# A minibinder against a bacterial DNA ligase

The binder covers a mostly helical surface of DNA ligase from an Erysipelotrichaceae bacterium, where leucines, an isoleucine and a tryptophan lie among polar and positively charged residues.

The target sequence, possibly only part of the enzyme: MNLDGWQAKSIDNLLSAIESSKNNSMERLLFGLGIKEVGEKMAKILSKKFLNLDSLAKATMEDLLEISDVGPVVAESIFNWFRSEKNINTINTLRELGLNFIYKGQVSSAANSYFSGKTIVLTGTLTSMGRKEASELLENLGGKVTGSVSRSTDIVLAGSDAGSKLDKARELGIEVMDETTFLSLIK

The 67-residue starting binder: MSKEEKEEEKEEAKELLEILMQIKREIFEEAEEEGEPPSSESQALIILLNIARDDVEEELEEIEEDQ

The binder's first helix lies along the target's Trp6, Lys9 and Leu14, while its second runs from Lys86 past Leu94 and Leu29 to Arg28. All structures and binding effects here are computed, not measured. Each variant is built from and compared with the incumbent, the best design so far.

## The nonpolar faces of both helices

What happens when I19A/A44M/I51K alters both helices at once? The combination is predicted to be severely damaging, and the starting design stays. In that design, binder Ile19 rests on the target's Trp6 and Leu14, Ala44 on Thr93 and Leu94, and Ile51 on Ser21 and Leu29. The variant cannot be placed reliably. Lost packing, crowding or a charge beside leucine could each be responsible.

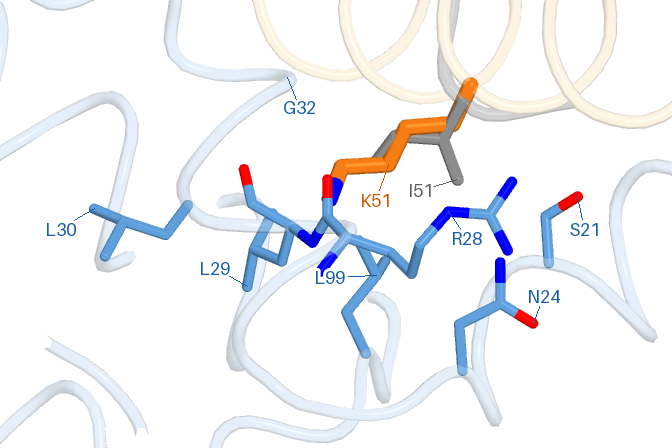
I51K, with the variant laid onto the earlier pose near target Ser21, Arg28 and Leu29, shows the old side chain in gray, the new in orange and target residues in blue. Here and below, any dashes link polar atoms that lie close in one sampled model; the text counts only contacts that most of the models share.

How does I19M fare in the first helix? It is predicted to be advantageous and becomes the incumbent. Methionine keeps isoleucine's contacts with the target's Trp6 and Leu14 and adds Ser10 and Ile11, so its longer, flexible chain probably fills this site better. Nearby, binder Glu15 gains contact with Trp6 as Ile23 loses it, and Leu20 reaches the target's Ile18.

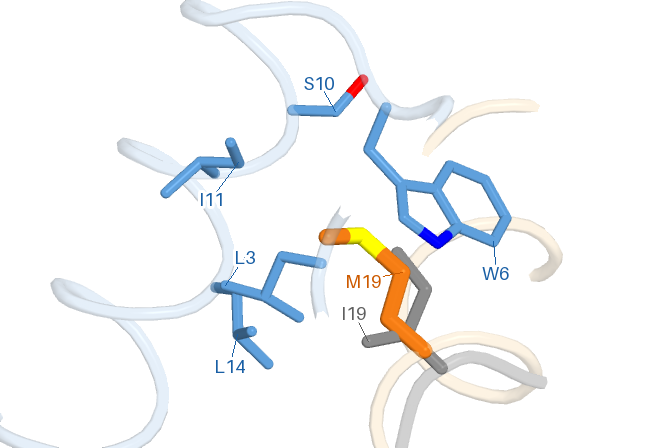
I19M is shown among target Trp6, Ser10, Ile11 and Leu14.

Does I51L, an exchange of isomers in the second helix, matter? The prediction is advantageous, and Leu51 is carried forward. Where the incumbent's isoleucine touches only the target's Leu29, leucine also meets Arg28. Branching farther from the backbone suits a helix and may fit better against arginine's nonpolar stem. The gain comes although binder Leu49 slips from the target's Ile18 and Asp55 loses its hydrogen bond to Ser21.

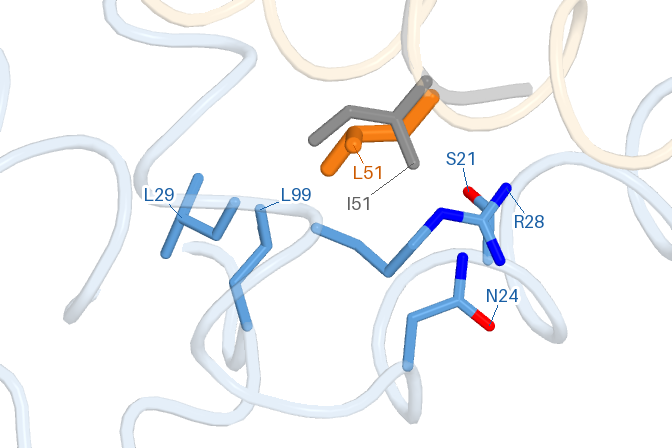
I51L is shown beside target Arg28 and Leu29.

## Around the target's Thr90 and Trp6

What does S40G do at the start of the second helix? It is predicted to be tolerated, with no gain, so the incumbent stays. Serine hydrogen-bonds to the backbone of the target's Lys86 and leans on Asn89. Glycine gives up both but bonds to Thr90 through its own backbone, which may compensate.

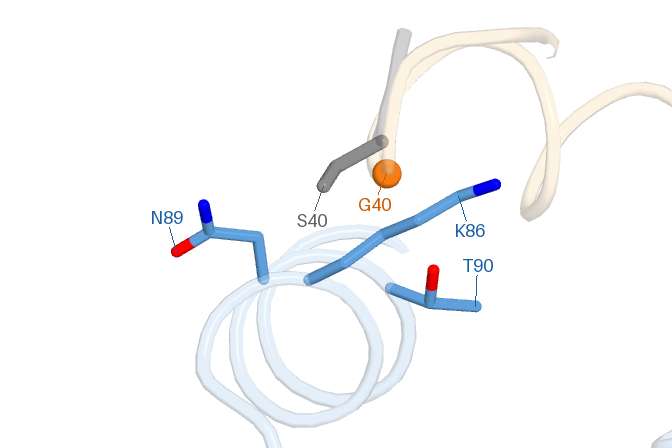
S40G is shown near target Lys86, Asn89 and Thr90.

Farther along that helix, what is the effect of I47T? This mutation is predicted to be damaging and is dropped. Threonine retains isoleucine's partners, the target's Leu33 and Leu94, and adds Gly32, while binder Asn50 gains a hydrogen bond to the Gly32 backbone. Yet a smaller side chain bearing a hydroxyl is probably a poor match for two leucines: more contacts need not mean better ones.

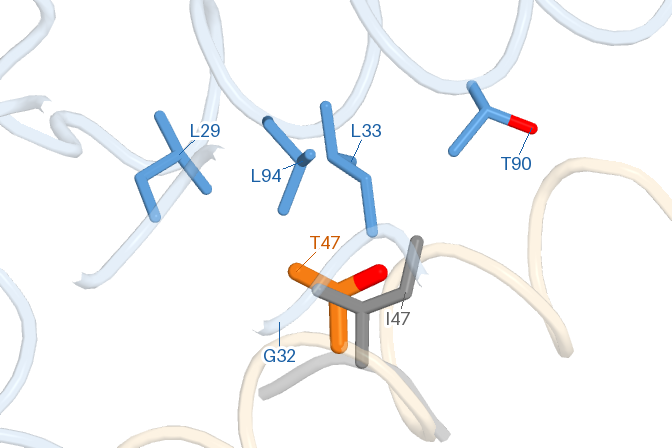
I47T is shown among target Gly32, Leu33 and Leu94.

What comes of shortening a first-helix side chain with E18D? The predicted effect is neutral, and the incumbent stands. Binder Glu18 lies against the target's Trp6, whereas aspartate makes no lasting contact. Binder Gln22 also loses a hydrogen bond to Trp6, and Met19 its contact with Ile11, so these interactions appear dispensable.

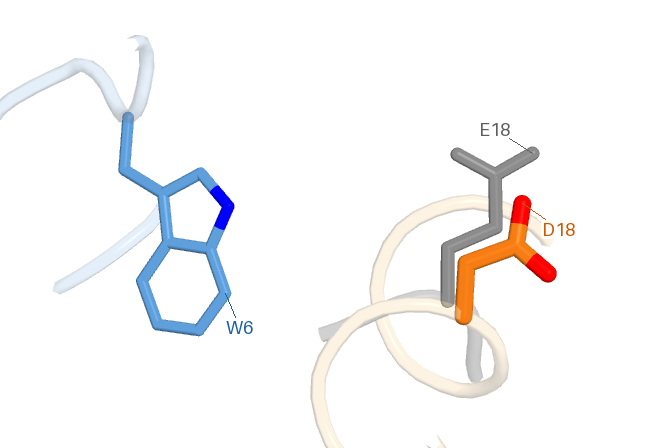
E18D is shown next to target Trp6.

How does a ring fare in S40H? Histidine is predicted to be tolerated, without displacing the incumbent. It trades serine's hydrogen bond to the target's Lys86 for packing on Thr90 and still touches Asn89. This end of the helix seems to have room to spare.

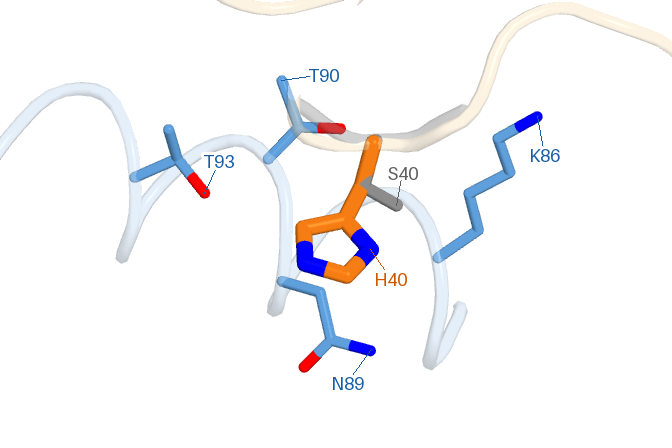
S40H is shown near target Lys86, Asn89, Thr90 and Thr93.

## Along both helices

What follows from combining F28Y/L51V/D54M? Together they are predicted to be strongly damaging, and none is kept. Binder residue 28 has no steady contact either way. Val51 adds the target's Ser21 and Asn24 to Arg28 and Leu29, and Met54 engages Arg28 and Phe31 where aspartate only grazed Arg28. These added contacts do not explain the loss. Valine's weaker helix preference may contribute, but no mutation is tested alone.

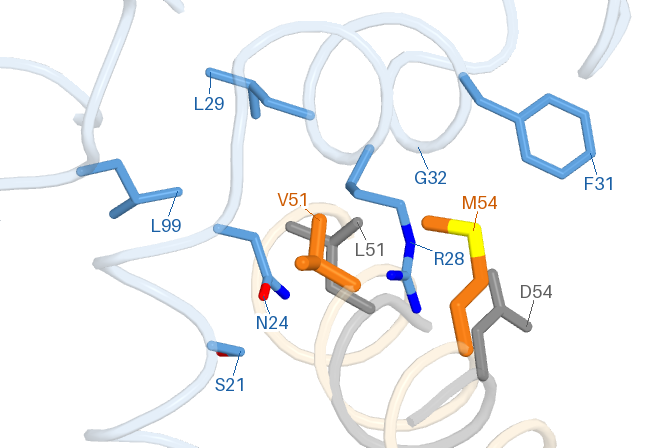
L51V and D54M are shown near target Asn24, Arg28, Leu29 and Phe31.

And what of the combination L16V/L45Y/E59Q? This variant is predicted to be advantageous, and all three mutations enter the incumbent. Val16 keeps leucine's contacts with the target's Asn13 and Leu14, and residue 59 stays clear of the target. Tyr45 reaches Leu97, with which leucine had no steady contact. A ring covering more nonpolar surface is a plausible cause, but the credit belongs to the set.

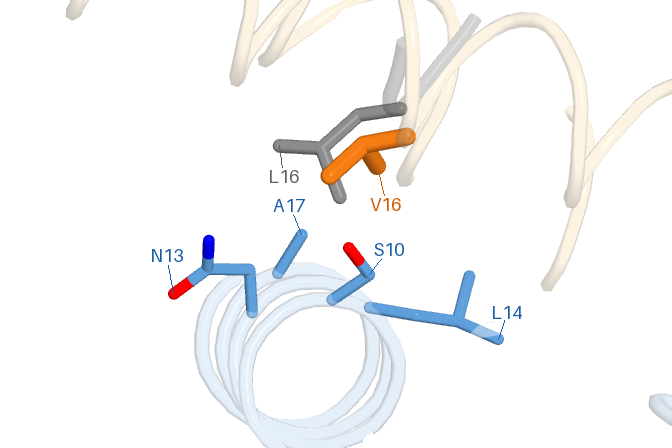
L16V is shown beside target Asn13 and Leu14.

## The rim of the interface

Does E8D, early in the first helix, make a difference? It is predicted to be tolerated, leaving the incumbent in place. Binder Glu8 only brushes the target's Lys9, and the shorter aspartate makes no steady contact, so there is probably little to lose.

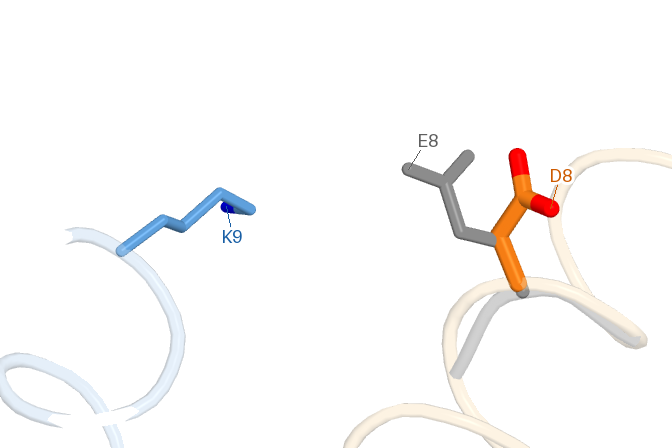
E8D is shown near target Lys9.

What does removing a charge with E26Q do? No real change is predicted, and Glu26 stays. Glutamate and glutamine both hydrogen-bond to the backbone of the target's Asn2, an interaction that needs no charge.

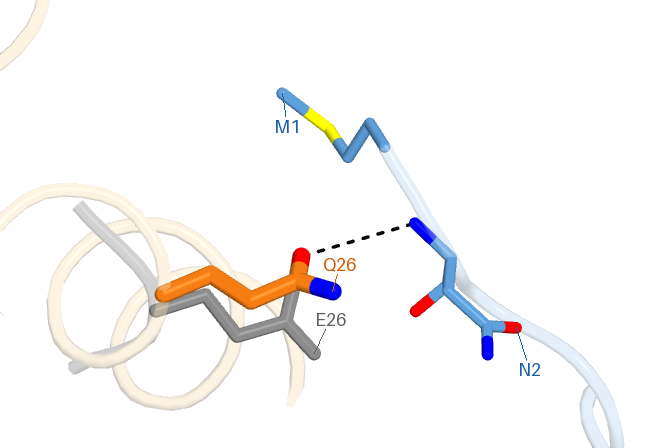
E26Q is shown beside target Met1 and Asn2.

What about reversing a second-helix charge with E58K? The reversal is predicted to be tolerated, though it is not adopted. Binder Glu58 forms a salt bridge with the target's Arg28, and lysine puts a like charge there instead. Water may screen this pair, and a flexible lysine can turn aside.

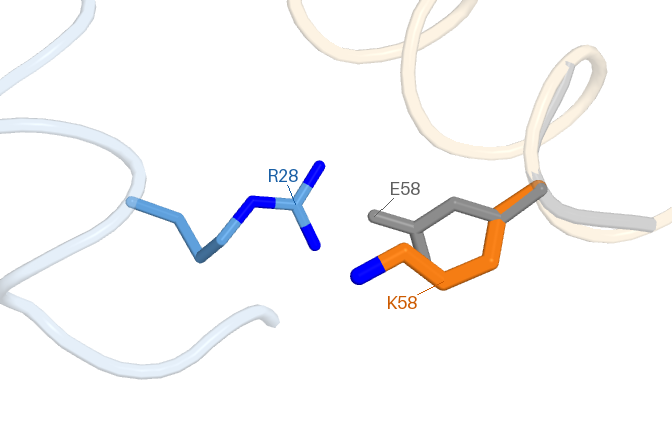
E58K is shown next to target Arg28.

How does I23L compare in the first helix? The two designs are predicted to be about equal, so Ile23 remains. Both isomers rest on the target's Met1 and Leu3, which seem indifferent to where the side chain branches.

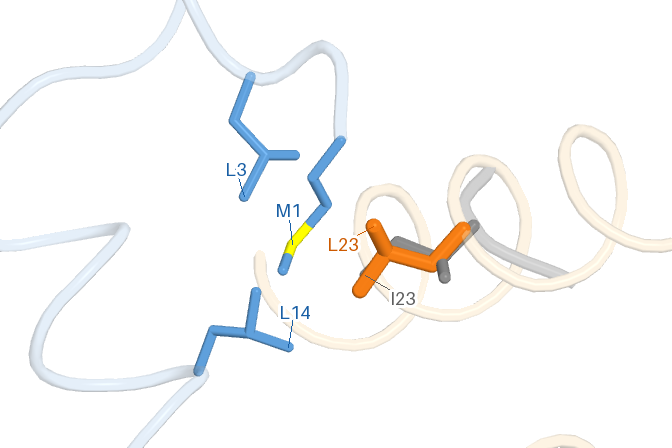
I23L is shown among target Met1, Leu3 and Leu14.

What happens when S40A removes a hydroxyl? Alanine is predicted to be tolerated, and the incumbent is unchanged. Packing on the target's Lys86 replaces serine's hydrogen bond, while the Asn89 contact and the backbone bond to Thr90 persist. As with glycine and histidine, the hydroxyl appears unnecessary.

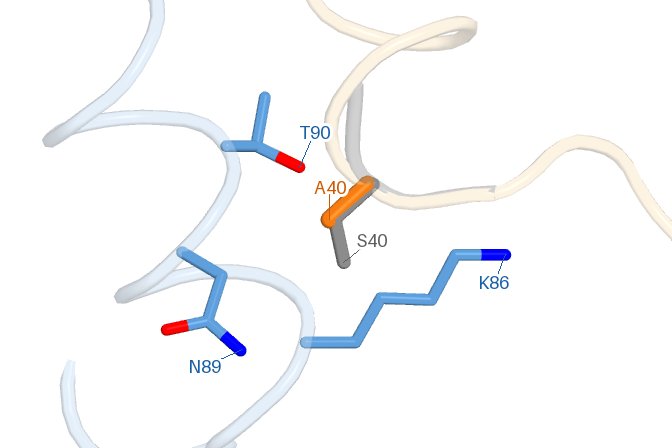
S40A is shown near target Lys86, Asn89 and Thr90.

How does an uncharged amide fare in E58Q? The prediction is neutral, and glutamate is retained. Glutamine loses the salt bridge to the target's Arg28 and makes no steady contact in its place. Taken with E58K, this suggests that the bridge contributes little.

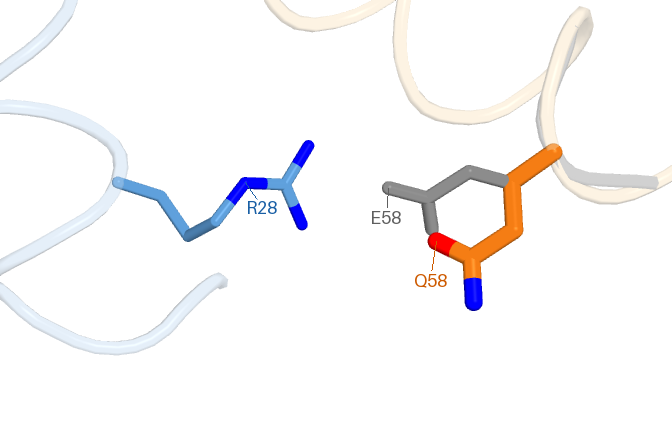
E58Q is shown next to target Arg28.

## The second helix, from the target's Ile18 outward

What is the result of D55F? It is predicted to be damaging, so aspartate stays. Binder Asp55 hydrogen-bonds to the target's Asn24 and pairs with Arg28. Phenylalanine can do neither and lies on Ala17 and Ser20, while binder Leu20 loses the target's Ile18. Packing on such small residues probably cannot repay the lost polar interactions.

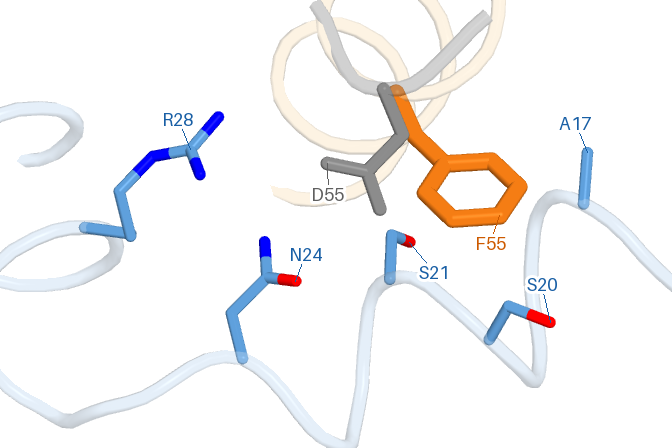
D55F is shown among target Ala17, Ser20, Asn24 and Arg28.

How does the aromatic mutation L49Y fare? Predicted to be advantageous, it becomes the incumbent. Binder Leu49 hardly reaches the target's Ile18, whereas tyrosine packs against it. The larger ring probably closes a gap over this nonpolar side chain.

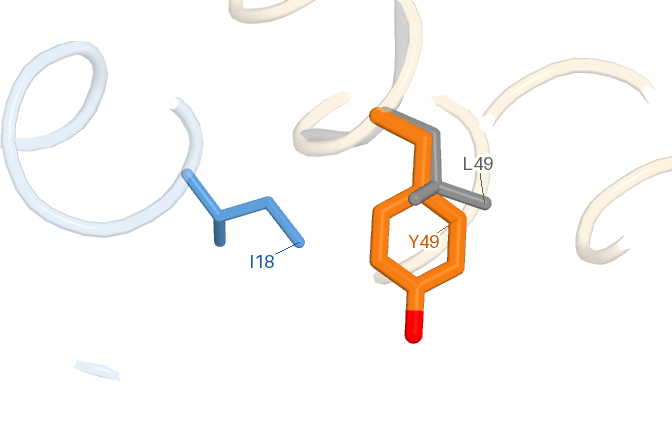
L49Y is shown beside target Ile18, with the old binder laid onto the new pose.

What does E62V do toward the end of the helix? It is predicted to be tolerated, and the incumbent holds. Neither glutamate nor valine keeps contact with the target, which fits the lack of effect. Elsewhere, binder Glu26 regains its hydrogen bond to the Asn2 backbone, to no evident benefit.

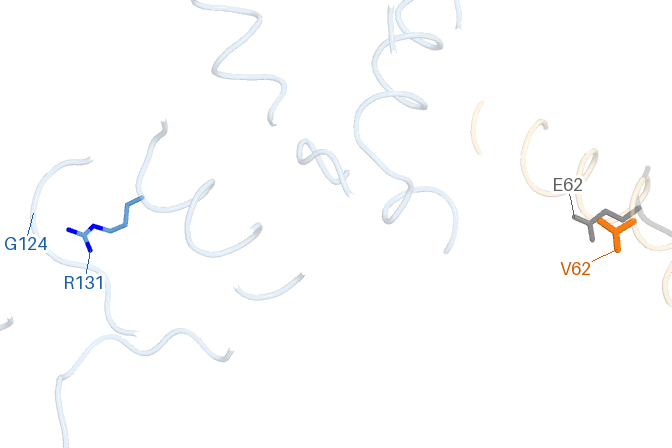
E62V is shown with target Gly124 and Arg131.

## What this target wants from a binder

The best design carries L16V/I19M/L45Y/L49Y/I51L/E59Q. It has a confidently modelled interface and is predicted to bind far better than the starting design.

Its sequence: MSKEEKEEEKEEAKEVLEMLMQIKREIFEEAEEEGEPPSSESQAYIILYNLARDDVEEQLEEIEEDQ

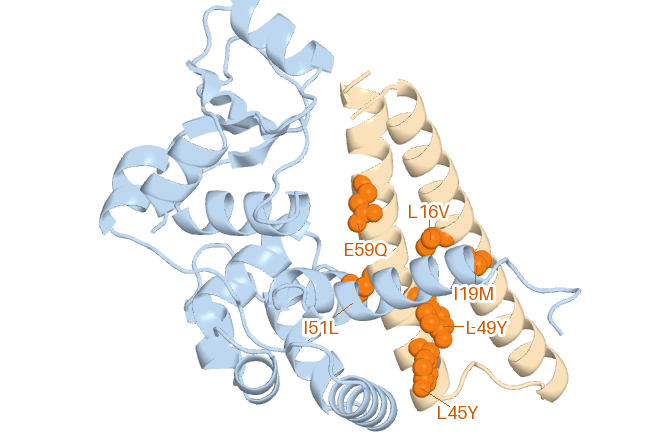
The whole final complex shows the target in pale blue, the binder in pale orange and side chains that differ from the start as orange spheres.

The predictions favor well-fitted nonpolar side chains at the center: methionine at binder position 19 against the target's Trp6 and Leu14, isoleucine at 47 against Leu33 and Leu94, tyrosine at 49 on Ile18, and leucine at 51 against Arg28 and Leu29. Tyr45 on Leu97 is promising, though supported only in combination. Binder Leu20, Ala44 and Leu48 extend this packing but are never varied alone.

Among polar positions, the predictions favor keeping binder Asp55 beside the target's Asn24 and Arg28. Positions 8, 18, 23, 26, 40, 58 and 62 accept every replacement tried. They argue against threonine at 47, phenylalanine at 55 and the two damaging triple mutations, and against judging a design by how many contacts it adds.